Substitutions in an antibody Fv modelled against a response regulatory domain

The target is a response regulatory domain-containing protein from Gammaproteobacteria.

Target sequence: MSRRIAIVEDEVAIRENYADVLRKQGYEVQTYANRKEAMSAFDLRLPNLAIIDIGLENEIDGGFTLCQSLRSMSDTLPIIFP

Starting Fv, with heavy and light chains each numbered sequentially: VH: EVQLVESGGGLVKPGGSLKLSCTASGFTFSSNNMSWVRQTPEKRLEWVAFINFAGGRTYYPDTVKGRFTISRDNAENTLYLQMSSLKSEDTAIYYCARLDPDDGYYWGLGTTLTVSS VL: DIQMTQSPSSLSASLGGRVTITCKASQDVNYDLAWYQHKPGKGPRLLIHYASTLQPGIPSRFSGSGSGRDYSFSISNLEPEDVATYYCLQEYKGFSFGAGTKLELK

Predicted starting complex, target first:
Amino acid sequence: MSRRIAIVEDEVAIRENYADVLRKQGYEVQTYANRKEAMSAFDLRLPNLAIIDIGLENEIDGGFTLCQSLRSMSDTLPIIFP
Amino acid sequence: EVQLVESGGGLVKPGGSLKLSCTASGFTFSSNNMSWVRQTPEKRLEWVAFINFAGGRTYYPDTVKGRFTISRDNAENTLYLQMSSLKSEDTAIYYCARLDPDDGYYWGLGTTLTVSS
Amino acid sequence: DIQMTQSPSSLSASLGGRVTITCKASQDVNYDLAWYQHKPGKGPRLLIHYASTLQPGIPSRFSGSGSGRDYSFSISNLEPEDVATYYCLQEYKGFSFGAGTKLELK
Repeated sequence: MSRRIAIVEDEVAIRENYADVLRKQGYEVQTYANRKEAMSAFDLRLPNLAIIDIGLENEIDGGFTLCQSLRSMSDTLPIIFP
Repeated sequence: EVQLVESGGGLVKPGGSLKLSCTASGFTFSSNNMSWVRQTPEKRLEWVAFINFAGGRTYYPDTVKGRFTISRDNAENTLYLQMSSLKSEDTAIYYCARLDPDDGYYWGLGTTLTVSS
Repeated sequence: DIQMTQSPSSLSASLGGRVTITCKASQDVNYDLAWYQHKPGKGPRLLIHYASTLQPGIPSRFSGSGSGRDYSFSISNLEPEDVATYYCLQEYKGFSFGAGTKLELK
């Protein structure tokens, strides 16, 4: 059974490094550079786990705003702020 | 075994309306996101509607947005597609589909809509 | 909406041979690319999801690869039951199918 992980991180090097590590572990990894991109994808298909940068898009609360949106879609989705 | 049985297709004039139904069995319908997909006479497959398991989120491609409405009745294990302002390019075989990449994708038998003068 | 350009539109190949089908997306689809087999009188059958992950029960002679916008699907050791139309499907933003590739045996 595949497990789908979403990574929301605007810095390319960090985002791709997380994705590379997790793909090698056998996860289905999706990456998003910003909230708008992530929410567009999540409207159709939620991940099983989301890893969200707190300072997304250079906003102090960028990652928390996305987390609030995801909680309106699933109250059980695990979310990690690195 | 999973079964998806579509009904309600037929011949409709341009500008007309038609509602398709799909009865599901063999899985927990209320736990699954559902879609409608159509196959055109040119054999192209086109996704036309999505609805989440609870029915609160729907999504459509631009080609049908505003004209098609997907809905579901989880108590009756039934998926619907209400189509209005029909055009000749909407002529297709319409399939009810369970799109679940973890458990595989299941498609119905199809029901045919023809939009013609 | 994401456009999928699938090539070729048709193929003719010999038993035991190998064929490759490609799909190019109008934007990155981030491995969210599936391959389906469609035979007359049946619904499409999922072969591969997440670009390269083979569905249970699908023979290993089917394979997929790619990233970004560019994806490939191959069948090796072709058998008579492989005669079908094959589609790619992106599922990154909405759902978009390729135009299909009809495979025939020589």

All structures and outcomes described here come from computation, and none from experiment.

Design 1. Heavy P101E replaces a CDR-H3 proline that rests against target R45. The predicted outcome is no real change in binding, and the starting design remains the current lead. The glutamate forms salt bridges with target R4 and R45, but it also approaches target E28, whose like charge may offset that attraction.

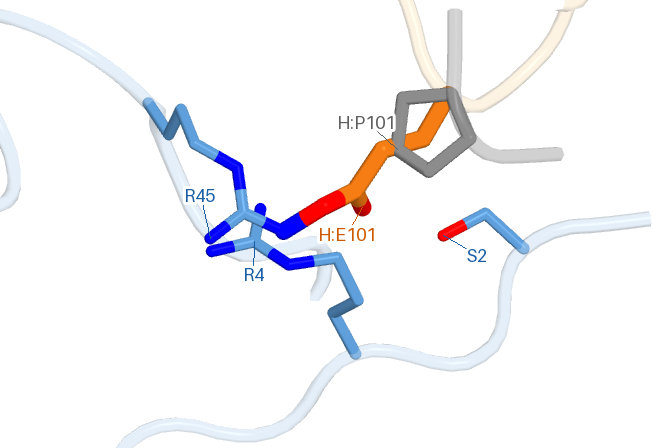
Heavy P101E near target R4 and R45, with the old side chain gray, the new one orange and target residues blue. Throughout, dashed lines are the polar contacts of just the one model drawn; the discussion ignores those that don't recur across predictions.

Design 2. Light Y50L replaces a CDR-L2 tyrosine that lies against target E28 and V29 and hydrogen bonds to target R23 and the V29 backbone. Under this variant, interaction is predicted to be disfavoured. The model cannot place the complex reliably, plausibly because leucine offers neither the broad ring nor the hydroxyl.

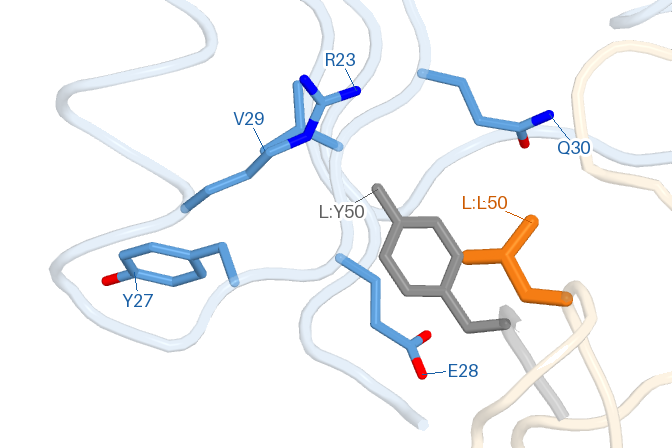
Light Y50L with target R23, E28 and V29.

Design 3. Light N30S+Y50D changes the same tyrosine and a CDR-L1 asparagine that hydrogen bonds to target R23, Q30 and T31. When the pair is modelled, the complex is greatly destabilized. No dependable binding geometry emerges. Both new side chains are shorter and may fall short of the target strand, although their effects cannot be separated.

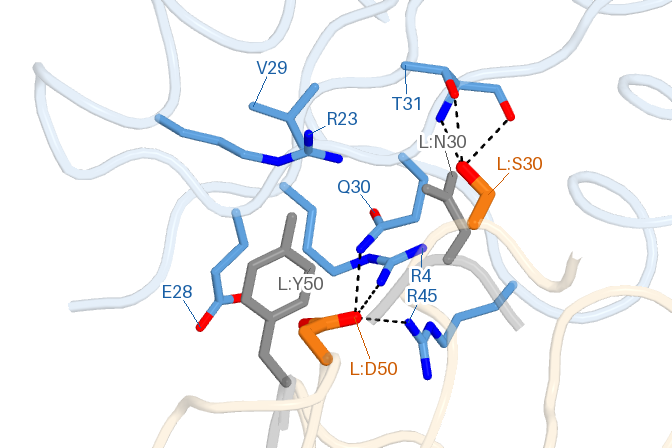
Light N30S+Y50D with target R23, E28, V29, Q30 and T31.

Design 4. Heavy R57I + light G94Y alters a CDR-H2 arginine that grazes target D43, L46 and M73, and a CDR-L3 glycine at the edge of target L44. With these substitutions, the binder likely ranks alongside the current lead, which is retained. Heavy I57 leans on target D43 and light Y94 on target L44. Either the added contact matters little or the two effects cancel.

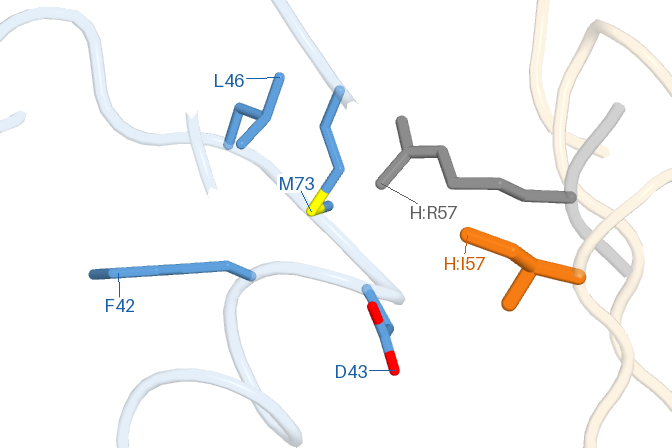
Heavy R57I with target D43, L46 and M73.

Design 5. Light D32G removes a CDR-L1 aspartate that forms salt bridges with target R4 and R45 and a hydrogen bond with target Q30. Upon this substitution, the complex is predicted to form more readily, and the design becomes the current lead. The glycine only brushes target Q30, but CDR-H3 gains contacts: heavy L99 makes a backbone hydrogen bond to target R45, heavy P101 meets target R4, and heavy D102 hydrogen bonds to target N48. The extra room or flexibility may let the loops settle better, outweighing the lost salt bridges.

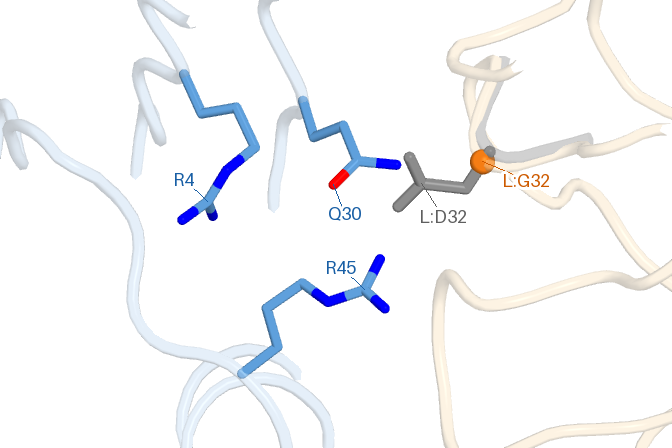
Light D32G with target R4, Q30 and R45.

Design 6. Light Y50E+Y92N replaces the tyrosine at target R23, E28 and V29, and a CDR-L3 tyrosine that lies against target Q30 and Y32 and bonds to the target T31 backbone. The predicted outcome is a loss of binding. The binder adopts a different orientation, in which light E50 forms a salt bridge and light N92 a hydrogen bond with target R45. The two rings probably help to hold the light chain on the target strand.

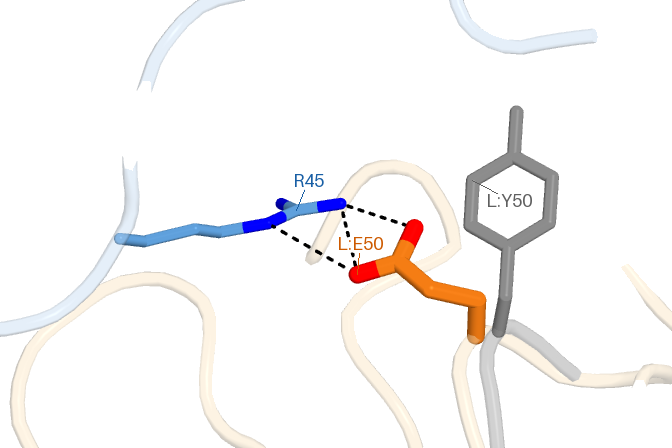
Light Y50E with target R45, the old binder superposed on the new pose.

Design 7. Heavy P101D + light G94L changes the proline, now against target R4 and R45, and the glycine beside target L44. Under this variant, interaction is predicted to be favoured, and it becomes the current lead. Heavy D101 forms salt bridges with both arginines, while light L94 makes nonpolar contact with target L44. Heavy N33 gains a hydrogen bond to the target L44 backbone, although heavy L99 and D102 lose their bonds. Aspartate may suit the basic patch by staying further from target E28 than glutamate does, but neither substitution is tested alone.

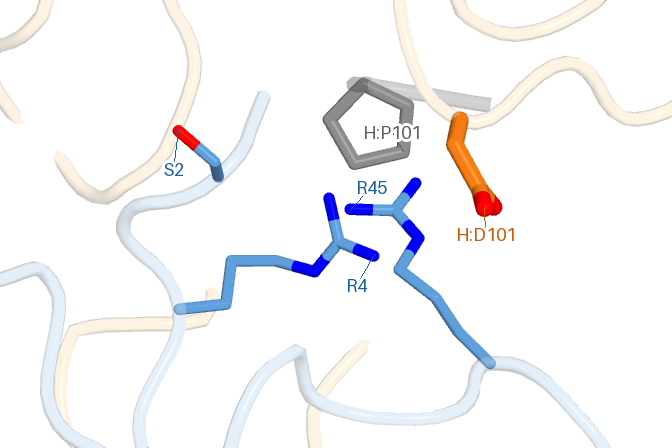
Heavy P101D with target R4 and R45.

Design 8. Heavy D102S + light Y31R + light Y92H changes a CDR-H3 aspartate that skims target M1, a CDR-L1 tyrosine against target R23, and the tyrosine at target T31 and Y32. When these are modelled, the complex is destabilized. Light H92 hydrogen bonds to target Q30 and Y32, but heavy S102 has no lasting contact and light R31 scarcely reaches target R23. Exchanging a ring for a positive charge beside that arginine is a plausible cause, though it is not isolated.

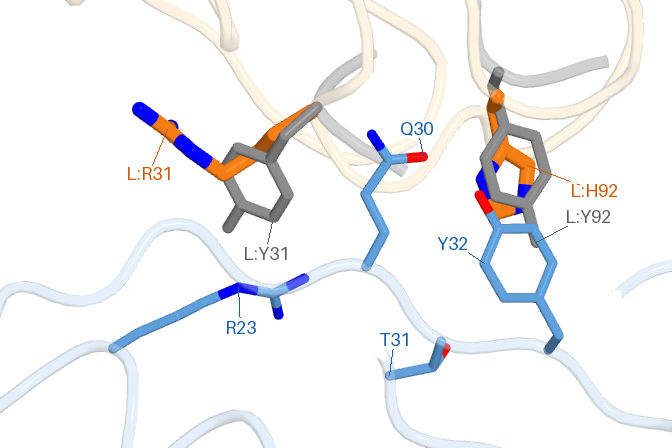
Light Y31R+Y92H with target R23, Q30, T31 and Y32.

Design 9. Heavy F53Y adds a hydroxyl to a CDR-H2 phenylalanine with no persistent target contact. The binder likely ranks alongside the current lead, which is retained. The tyrosine also stays clear of the target, which presumably explains the lack of effect.

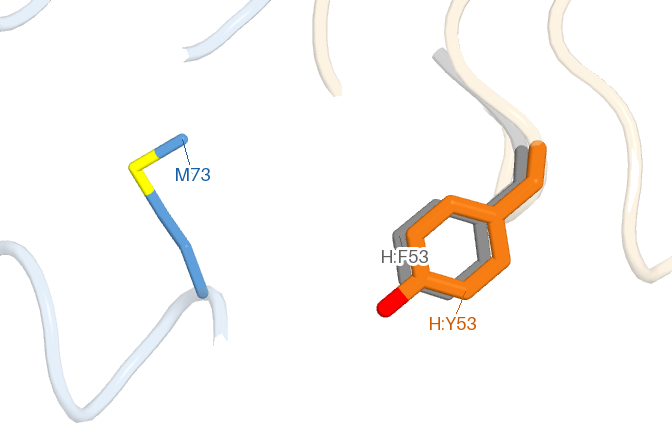
Heavy F53Y with target M73.

Design 10. Heavy F50W + light H49F + light L94V alters a CDR-H2 phenylalanine against target D43 and L44, a framework histidine bonded to target E28, and the leucine on target L44. Upon these substitutions, the complex is predicted to form far less readily. The model finds no reliable placement. Tryptophan may crowd target L44, valine may fall short of it, and phenylalanine cannot keep the hydrogen bond, so any of the three could contribute.

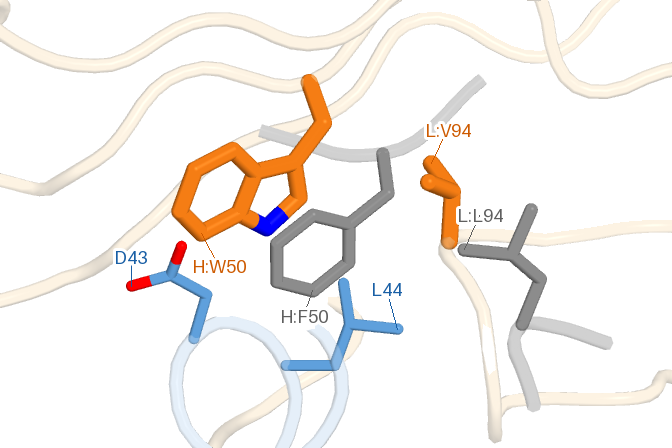
Heavy F50W + light L94V with target D43 and L44.

Design 11. Light V29H replaces a CDR-L1 valine that only grazes target Q30. The predicted outcome is a large loss of binding. The histidine is equally peripheral, while heavy D102 gains a salt bridge to target R4 and heavy Y59 loses contact with target S40. These contacts do not explain the loss. The valine may instead support the loop's shape from within.

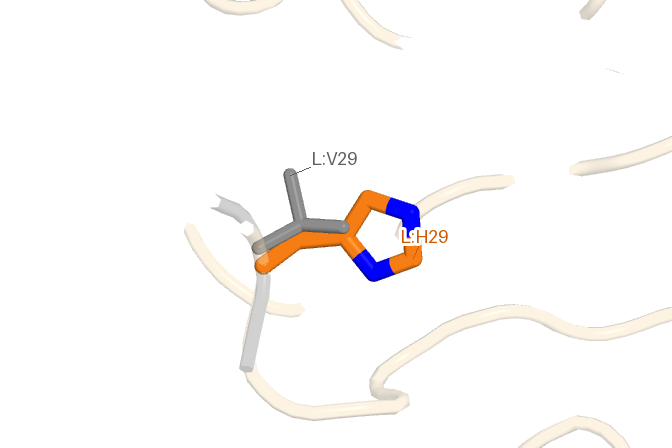
Light V29H, with no target residue near enough to be drawn.

Design 12. Heavy G55L + light N30Q + light Y92H changes a CDR-H2 glycine without steady contact, the asparagine bonded to target R23, Q30 and T31, and the tyrosine at target T31 and Y32. Under this variant, interaction is predicted to be favoured, and it becomes the current lead. Heavy L55 reaches target S72, and heavy N33 and N52 bond to the target D43 backbone. Light Q30 preserves the asparagine's hydrogen bonds and lies closer against target T31, while light H92 bonds to target Q30 and Y32. The gain may come from broader coverage by both chains. It cannot be assigned to one substitution, but it suggests that light H92 is tolerated and that the loss in design 8 arises elsewhere.

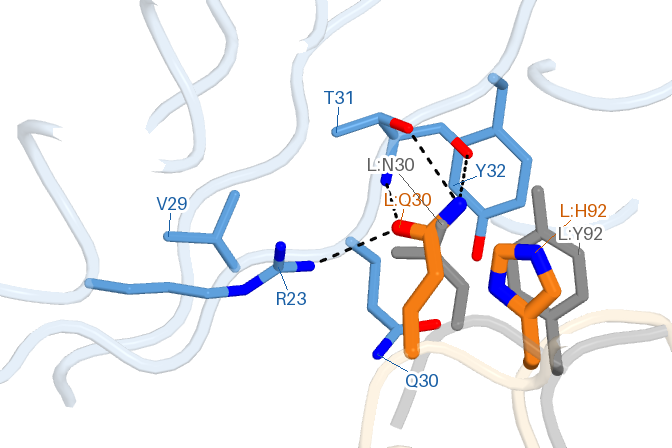
Light N30Q+Y92H with target R23, Q30, T31 and Y32.

Design 13. Heavy F50Y + light K93S alters the phenylalanine against target D43 and L44, and a CDR-L3 lysine that forms a salt bridge with target E37. When the pair is modelled, the complex is greatly destabilized. Heavy Y50 bonds to the target L44 backbone, but light S93 loses touch with the target, and heavy N52, L55 and R57 each give up a contact. The missing salt bridge, a hydroxyl that displaces CDR-H2, or both may be responsible.

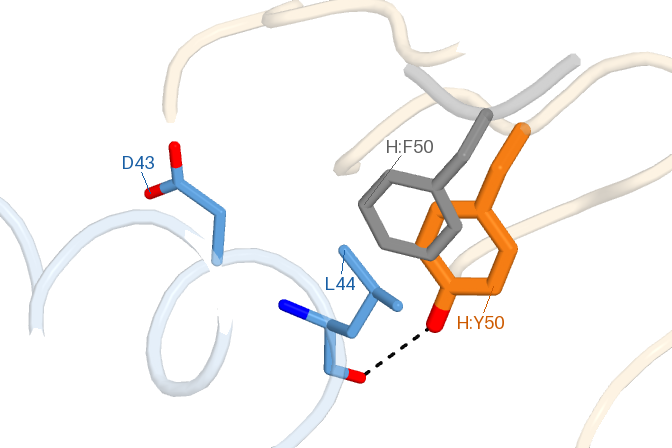
Heavy F50Y with target D43 and L44.

Design 14. Light G32P replaces the glycine that brushes target Q30. With it, the binder likely ranks below the current lead. Proline meets target Q30 more fully, but light Y31 leaves target R23, light H49 loses its bond to target E28, and heavy Y59 leaves target L44. Together with design 5, this suggests that the position benefits from the small size or flexibility of glycine.

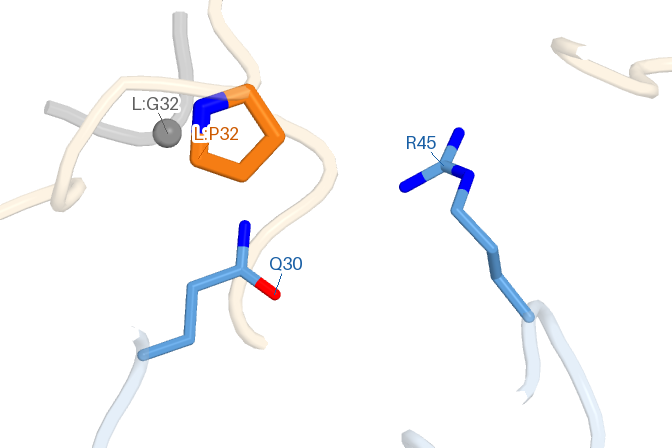
Light G32P with target Q30 and R45.

Design 15. Heavy Y59R replaces a CDR-H2 tyrosine that covers target S40, D43 and L44 and hydrogen bonds to D43. Upon this substitution, the complex is predicted to form far less readily. The arginine makes only a salt bridge with target D43, and heavy N33, N52 and R57 each lose a contact. One charge pair apparently cannot replace a ring seated across the helix.

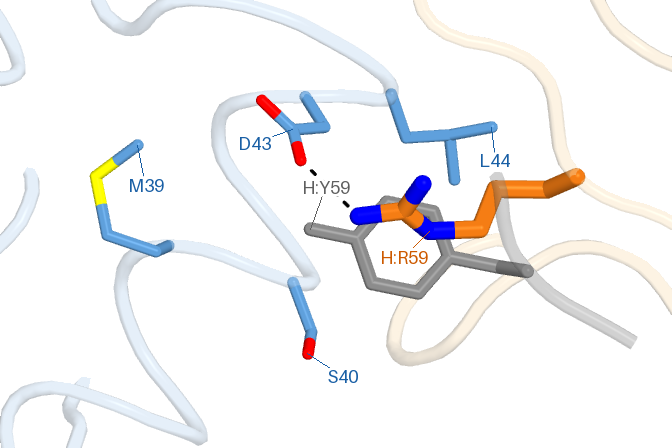
Heavy Y59R with target S40, D43 and L44.

The best overall is design 12, which carries heavy G55L+P101D and light N30Q+D32G+Y92H+G94L. It is predicted to bind far better than the starting design, with a confidently modelled interface.

Final sequence: VH: EVQLVESGGGLVKPGGSLKLSCTASGFTFSSNNMSWVRQTPEKRLEWVAFINFALGRTYYPDTVKGRFTISRDNAENTLYLQMSSLKSEDTAIYYCARLDDDDGYYWGLGTTLTVSS VL: DIQMTQSPSSLSASLGGRVTITCKASQDVQYGLAWYQHKPGKGPRLLIHYASTLQPGIPSRFSGSGSGRDYSFSISNLEPEDVATYYCLQEHKLFSFGAGTKLELK

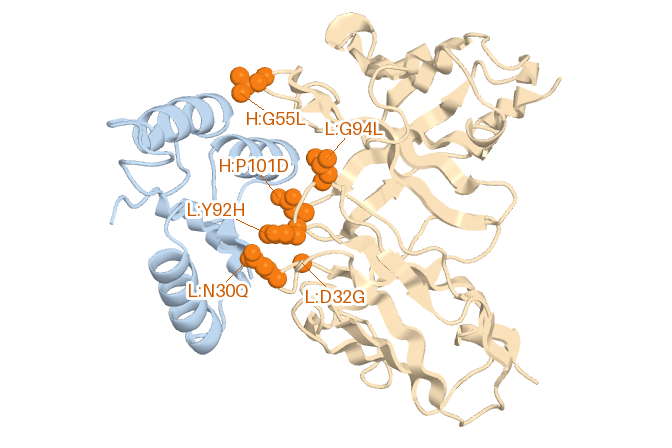
The final complex, with the target pale blue, the binder pale orange and side chains that differ from the start as orange spheres.

The predictions favor a binder that holds two target surfaces at once. Along target R23 and the E28–Y32 strand, they favor rings and hydrogen bonding groups: light Y50 and Y31, an amide at light 30, and histidine at light 49 and 92. Around target S40, D43 and L44, they favor the aromatic rings of heavy F50 and Y59, with light L94 and F95 as further nonpolar cover and heavy L55 extending to target S72. Charge pairs complete the modelled interface, with heavy D101 and light E91 at target R45, light K93 at target E37 and heavy R57 at target D43, although the evidence for individual residues in combined substitutions is indirect.

The predictions also favor keeping glycine at light 32 and valine at light 29, probably for the fit of CDR-L1. They argue against removing the ring of light Y50 or heavy Y59 and, less certainly, against enlarging heavy F50 or placing a positive charge beside target R23. Salt bridges alone are a poor guide here, since predicted binding improves when light D32 gives up two and falls sharply when heavy R59 makes one.